The target is the helicase C-terminal domain of eukaryotic initiation factor 4A from Drosophila melanogaster.

Target sequence: GIKQFYVNVKQENWKLGTLCDLYDTLSITQSVIFCNTRRKVDQLTQEMSIHNFTVSAMHGDMEQRDREVIMKQFRSGSSRVLITTDLLARGIDVQQVSLVINYDLPSNRENYIHRIGRGGRFGRKGVAINFITDDDRRILKDIEQFYHTTIEEMPANIADLI

Starting minibinder sequence: SLEEYRKRFEEAEKKYQEVNAEYLVVFKELEKRDKGDISKEEWKELEDLYEKLDDAKLAYLKALRELEEAERQ

Predicted complex (target, then binder):
Amino acid sequence: GIKQFYVNVKQENWKLGTLCDLYDTLSITQSVIFCNTRRKVDQLTQEMSIHNFTVSAMHGDMEQRDREVIMKQFRSGSSRVLITTDLLARGIDVQQVSLVINYDLPSNRENYIHRIGRGGRFGRKGVAINFITDDDRRILKDIEQFYHTTIEEMPANIADLI
Amino acid sequence: SLEEYRKRFEEAEKKYQEVNAEYLVVFKELEKRDKGDISKEEWKELEDLYEKLDDAKLAYLKALRELEEAERQ
């Protein structure tokens, strides 16, 4: 199964720094970073670019041909870090992705299971890391209880587990 | 009163469930489509529903916290 972790970032504005601390791990493997909205995808992409981190991004406001280029580059391994939203991620083969980051915890549990690929049919080991604020704790607990799963605090040696 | 807090929580929970159901109907319909066939207006509709869902979630969480606080007193 997929190993699921959380990082308590406490407040929304600490998420960027936390993600940047993980970038070396993200860039070594194929990683998908989920934001809940198109606006958040654009904002995060811009902020990471300002800090000289290489990422790709997809959202619905892009032309379809541009999304196809980005997806082709990601599937080939030419691009290793993809920031996206829920609907666009449905075409990503979970077997190609070793690390999923929920930069925004989804607002419902149905999107959670689709993001981490728990459909079960892939059988591939992978890691999901959930960034949570203090407000997110109760939603995270609901996810654990509904799916009968455990979401542990991210260990210091996370890179060894990917 | 505790009864008032329970009523607020139940109303917020019901609203959250209703908005989630509405969101999922649209999401599942669009999921079946070729992504290039989804219009900009349809993308905006999905995103607007998600914002409504997030608002309902926050209201539910607030009502839950208030009820739990009242139960401790």

All structures and binding outcomes here are computed predictions, not measurements.

## Round 1: K35L

Problem: What does K35L, in the loop between the binder's two helices, do to the starting design?

Solution: Predicted affinity increases, making this the running best. The residue keeps its backbone hydrogen bond to target Arg67, while its packing shifts from target Leu87 and Leu88 to Met71 and Ala89. The gain may come from removing a positive charge near the target's arginines.

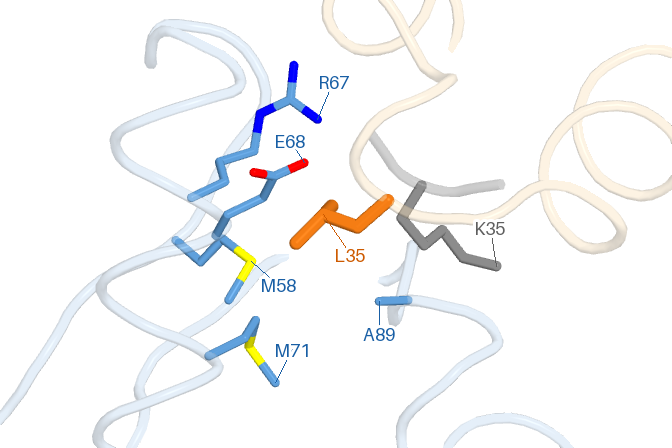
K35L, with the old side chain (gray) overlaid on the new (orange), beside target Arg67, Met71 and Ala89 (blue). These views use one predicted model apiece and draw its polar contacts as dashes; a bond that most other predictions lack is treated as absent in the text.

## Round 2: E47G

Problem: How does the running best respond to E47G in helix 2?

Solution: Predicted affinity holds about level, and the mutation is not kept. Binder Glu47 forms a salt bridge with target Arg38 and hydrogen bonds to Thr85 and the Gly60 backbone. Glycine makes no lasting contact, so these bonds seem to bring little net benefit.

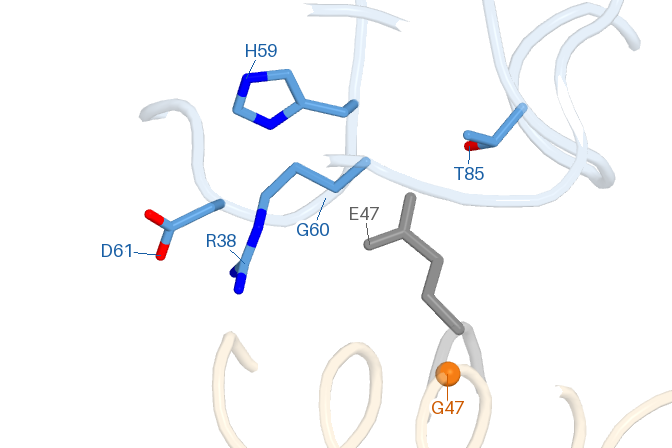
E47G beside target Arg38, Gly60 and Thr85.

## Round 3: E51D

Problem: What happens when E51D shortens an acid in helix 2?

Solution: Predicted affinity decreases, so binder Glu51 stays. Glutamate rests against target Thr37, which aspartate hardly reaches. Since the charge is the same, side-chain length is the likely cause.

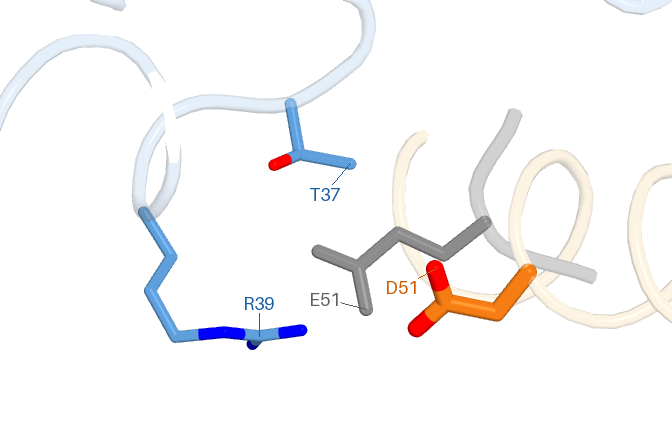
E51D near target Thr37 and Arg39.

## Round 4: E31K/R33L/W43Y/L64V

Problem: What comes of E31K/R33L/W43Y/L64V, spread over both helices and the loop?

Solution: The set decreases predicted affinity and is dropped. Binder Trp43 lies against target Met58, His59, Gly60, Arg67 and Leu87 and hydrogen-bonds to Thr85; the smaller tyrosine meets only Gly60, Leu87 and Leu88. Binder Lys31 and Leu33 gain backbone hydrogen bonds to target Arg90, and binder Val64 still touches target Arg138. Losing the broad indole ring may be the cost, though no mutation is isolated.

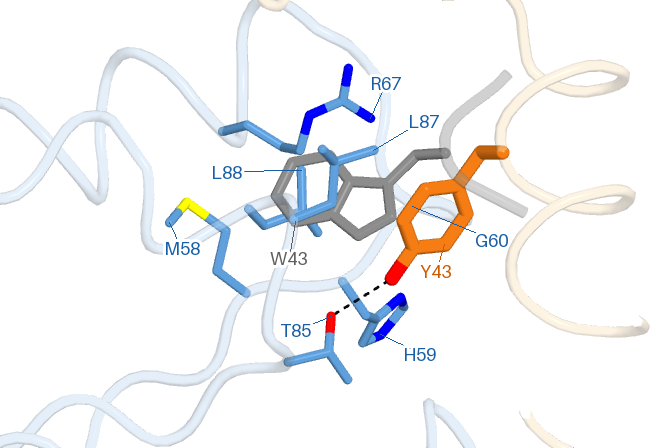
W43Y among target Met58, Gly60, Arg67 and Leu87.

## Round 5: K28Y/R33M/Y50A/L64Y

Problem: What comes of K28Y/R33M/Y50A/L64Y, also spanning both helices and the loop?

Solution: Predicted affinity increases, and all four mutations join K35L in the running best. Binder Tyr64 adds a hydrogen bond to target Arg138 while keeping leucine's contact with it, and the binder's Met33 backbone bonds to target Arg90. Binder Tyr28 only grazes the target.

Alanine at binder position 50 gives up tyrosine's hydrogen bonds to target Ser107 and Asn108. The new bonds to the arginines may outweigh that loss, or removing the ring may let helix 2 settle better; the credit cannot be divided.

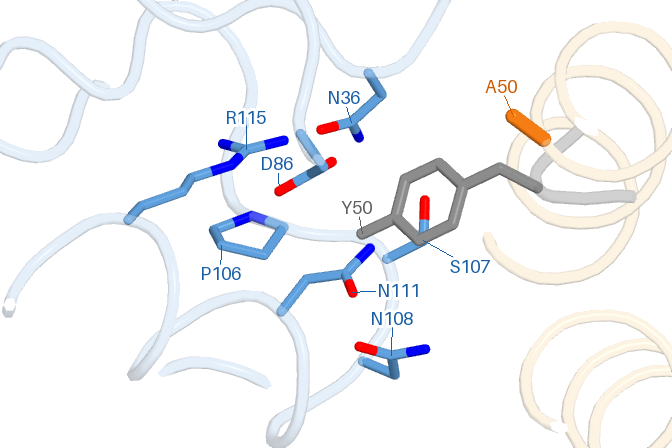
Y50A near target Asn36, Ser107 and Asn108.

## Round 6: L61D

Problem: What is the effect of L61D, late in helix 2?

Solution: There is little change in predicted affinity, and leucine stays. Binder Leu61 touches target Asp135, Arg138 and Ile139, whereas aspartate sits near the like charges of target Asp135 and Asp136. A new salt bridge from binder Lys57 to target Asp136 may offset the repulsion.

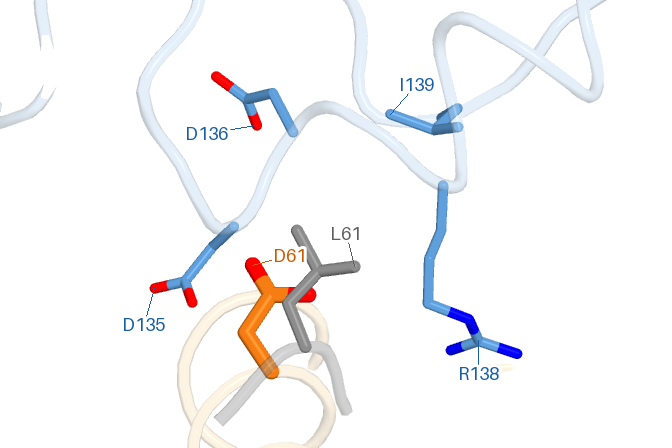
L61D beside target Asp135, Asp136, Arg138 and Ile139.

## Round 7: Y23R/A50Y/D54E/L61Q

Problem: How does Y23R/A50Y/D54E/L61Q fare, with one mutation in helix 1 and three in helix 2?

Solution: Predicted affinity decreases, and the running best stands. Binder Arg23 still hydrogen-bonds to target Asn111 but loses tyrosine's packing there. Binder Glu54 keeps the bonds to target Asn36 and Ser107, yet its longer chain brings negative charge near target Asp104. Either change could hurt. Binder Tyr50 meets target Leu87 and binder Gln61 bonds to target Asp135 and Asp136, but their separate effects are unknown.

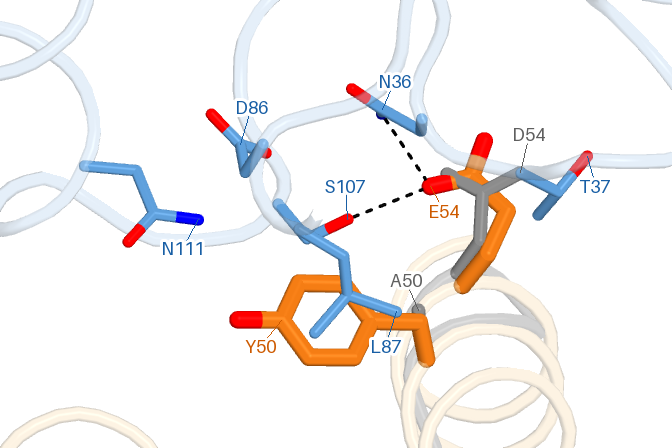
D54E and A50Y near target Asn36, Thr37, Leu87 and Ser107.

## Round 8: L35D

Problem: What follows when L35D puts an acid in the loop?

Solution: Predicted affinity is essentially unchanged, so leucine remains. Binder Asp35 trades packing against target Leu88 and Arg90 for a salt bridge with Arg90. This suggests that the first round's gain owes more to losing lysine than to adding a hydrophobic group.

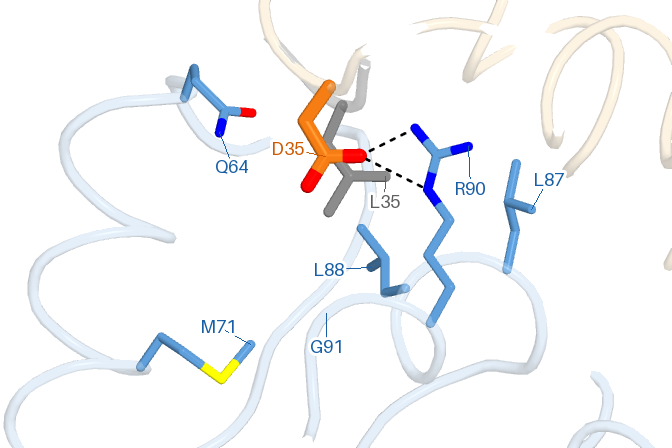
L35D beside target Leu88 and Arg90.

## Round 9: Y16Q/Y28R/L35W/D54L

Problem: What does Y16Q/Y28R/L35W/D54L do across the two helices and the loop?

Solution: Predicted affinity decreases sharply, and the set is discarded. Binder Gln16 loses tyrosine's hydrogen bond to the target's Ser107 backbone, and binder Leu54 cannot make aspartate's bonds to target Asn36 and Ser107. Leaving that polar patch without these partners is a plausible cause. Binder Trp35 gains broad contact, including target Met58, Arg67 and Met71, though its bulk could also disturb the fit. Binder Arg28 scarcely meets the target.

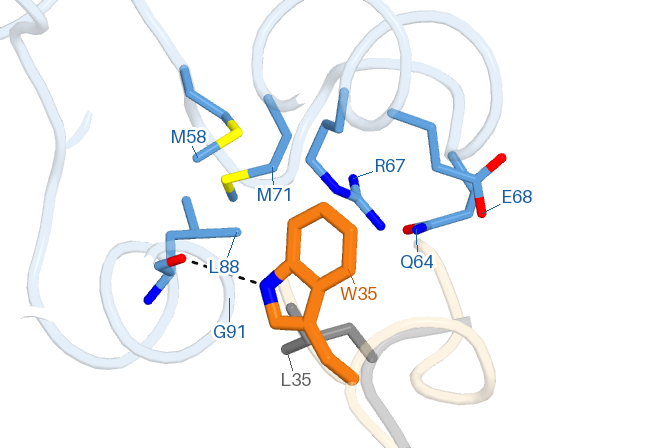
L35W among target Met58, Gln64, Arg67 and Met71.

## Round 10: L24A/L30K/G36L/W43Y

Problem: Where does L24A/L30K/G36L/W43Y, in and around the loop, leave the design?

Solution: With decreased predicted affinity, so none of it is kept. In helix 1, binder Ala24 loses contact with target Glu110, and binder Lys30 with target Leu87. Binder Tyr43 hydrogen-bonds to target Arg67 but leaves Gly60, while binder Leu36 leans on target Gln64. Thinner nonpolar packing may be responsible. Both sets containing W43Y do worse, which casts suspicion on it without isolating it.

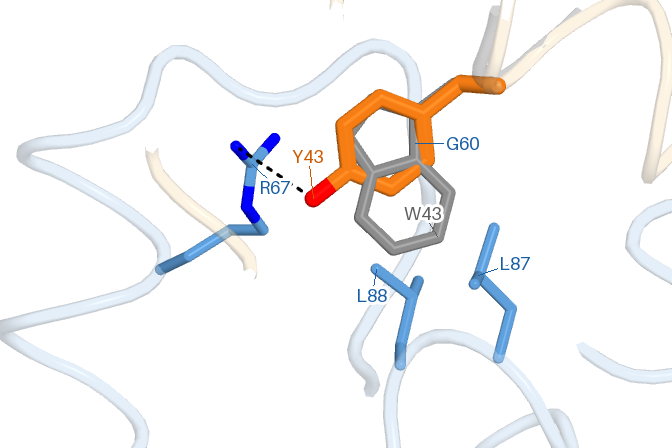
W43Y with target Gly60, Arg67, Leu87 and Leu88.

## Round 11: E31R/L35Q/L46A/K57Q

Problem: What results from E31R/L35Q/L46A/K57Q, running from the end of helix 1 into helix 2?

Solution: Predicted affinity hardly moves, and the running best is retained. Binder Gln57 keeps lysine's contact with target Ser107 and Ile139, but bonds to the backbone of Pro106 and Ser107 instead of Leu105. Binder Gln35 bonds to target Gln64. Target Leu87 still touches binder Ala46 but loses binder positions 27, 30 and 31, so polar gains may balance lost packing.

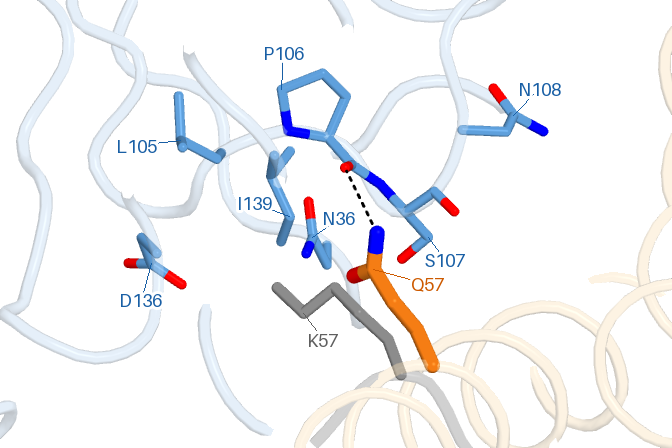
K57Q near target Leu105, Pro106, Ser107 and Ile139.

## Round 12: E47L

Problem: What happens when E47L makes this helix 2 position nonpolar?

Solution: The mutation leaves predicted affinity about the same and is set aside. Binder Leu47 lies against target Gly60 and Asp61, without glutamate's hydrogen bonds to their backbone or its salt bridge to Arg38. As with glycine, the charge appears dispensable.

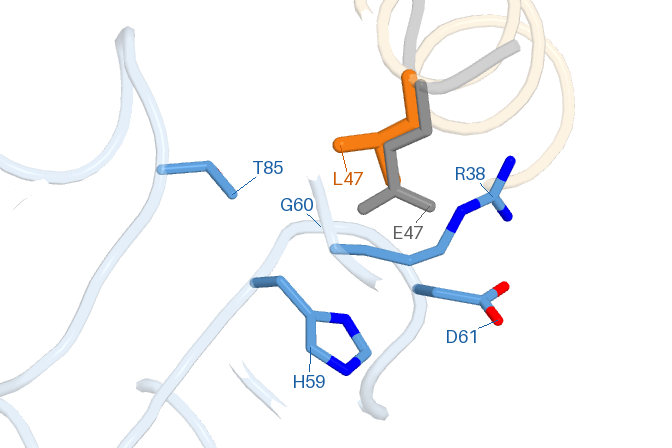
E47L beside target Arg38, Gly60 and Asp61.

## Round 13: E51Q

Problem: How does E51Q, replacing an acid with its amide in helix 2, compare?

Solution: Predicted affinity stays roughly level, and glutamate is retained. Binder Gln51 loses the salt bridge to target Arg39 but still reaches Thr37. Together with E51D, this suggests that length matters more here than charge.

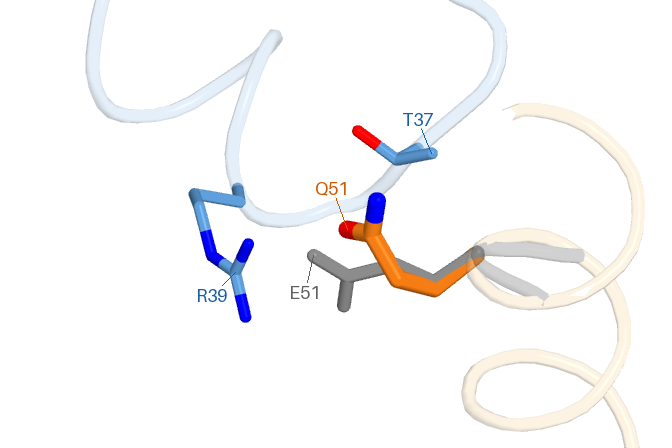
E51Q near target Thr37 and Arg39.

## Round 14: D34N

Problem: What does D34N do in the loop?

Solution: No real shift in predicted affinity appears, and it is not carried forward. Binder Asp34 only brushes target Arg90, and asparagine has no stable contact, so there is probably little to lose.

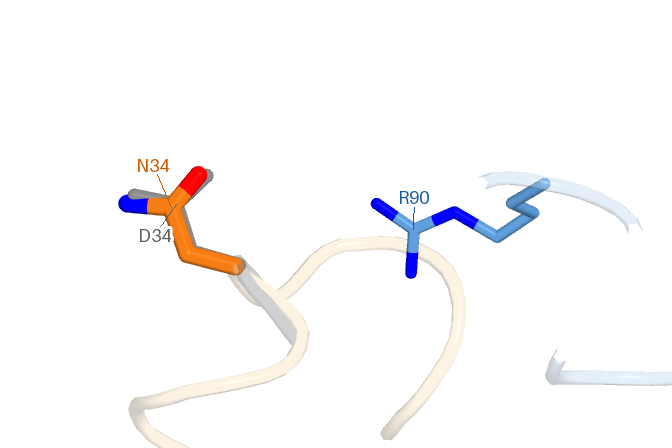
D34N near target Arg90.

## Round 15: L30M

Problem: What is the outcome of L30M, near the end of helix 1?

Solution: Predicted affinity is much as before, so leucine stays. Both binder side chains rest on target Leu87, which seems to accept either nonpolar partner.

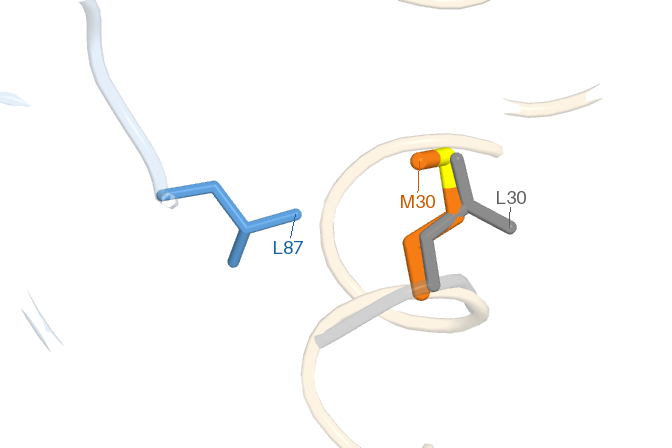
L30M beside target Leu87.

## Round 16: E47D

Problem: What follows from shortening a helix 2 acid with E47D?

Solution: Predicted affinity remains about the same, and the mutation is not adopted. Binder Asp47 keeps the salt bridge to target Arg38 but loses the bonds to the Gly60 and Asp61 backbone. With glycine and leucine also tolerated, this position looks permissive.

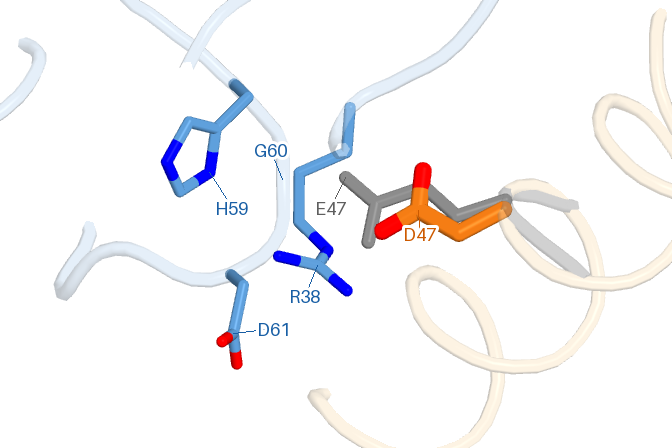
E47D with target Arg38, Gly60 and Asp61.

## Round 17: L35M

Problem: How does the design respond to L35M in the loop?

Solution: Its predicted affinity barely changes, and leucine is kept. Binder Met35 sits against target Leu88 and Arg90 as leucine does, consistent with their similar size and nonpolar character.

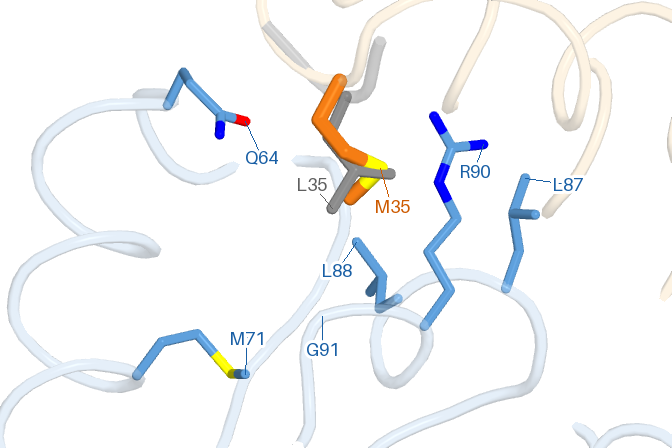
L35M beside target Leu88 and Arg90.

## Round 18: Y64F

Problem: What happens when Y64F removes a hydroxyl late in helix 2?

Solution: Predicted affinity is nearly unaltered, and tyrosine stays. Binder Phe64 loses the hydrogen bond to target Arg138, but its ring still lies against that arginine. The hydroxyl is therefore unlikely to explain the gain in round 5.

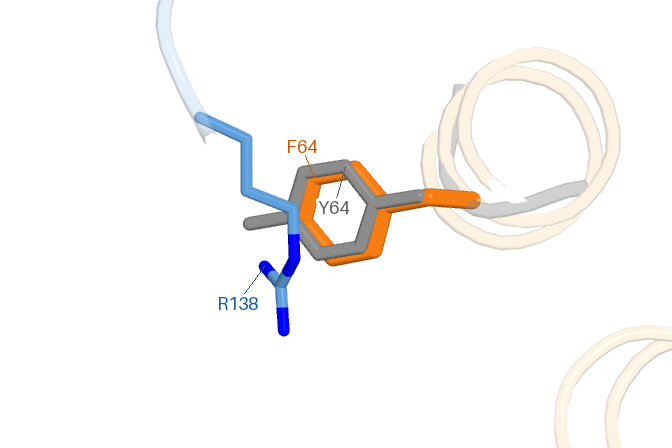
Y64F beside target Arg138.

## The final design

The overall best is the round 5 design, K28Y/R33M/K35L/Y50A/L64Y relative to the start. Its predicted affinity is far higher than the starting design's, and its interface is modelled with confidence.

Final sequence: SLEEYRKRFEEAEKKYQEVNAEYLVVFYELEKMDLGDISKEEWKELEDLAEKLDDAKLAYLKAYRELEEAERQ

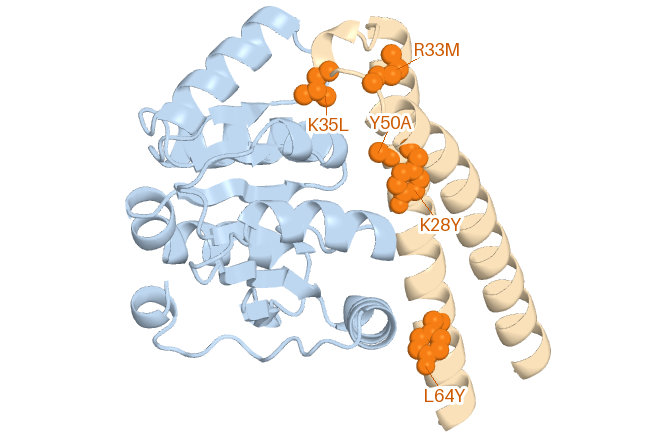
The final complex, with the target pale blue, the binder pale orange and side chains that differ from the start as orange spheres.

## What this target wants

The predictions favor hydrogen-bonding partners for the target's Asn36, Ser107, Asn108 and Asn111, supplied by binder Tyr16, Asn20, Tyr23 and Asp54. They also favor nonpolar cover around target Leu87 and Leu88, from binder Phe27, Leu30, Trp43 and Leu46. Sets that replace binder Tyr16, Tyr23, Trp43 or Asp54 all decrease predicted affinity, so these are best preserved, although none is changed alone.

At binder position 35, leucine is predicted to beat lysine, and methionine or aspartate does about as well as leucine, so positive charge seems the thing to avoid. Binder position 51 favors glutamate or glutamine, long enough to reach target Thr37, over aspartate. Against target Arg138, either tyrosine or phenylalanine serves at binder position 64.

The predictions ask less of binder positions 34, 47 and 61, and the best design does without a ring at position 50. Salt bridges to target Arg38 and Arg39 can each be lost at little predicted cost; what the predictions disfavor are combinations that strip the polar patch of its partners or thin the packing around binder Trp43.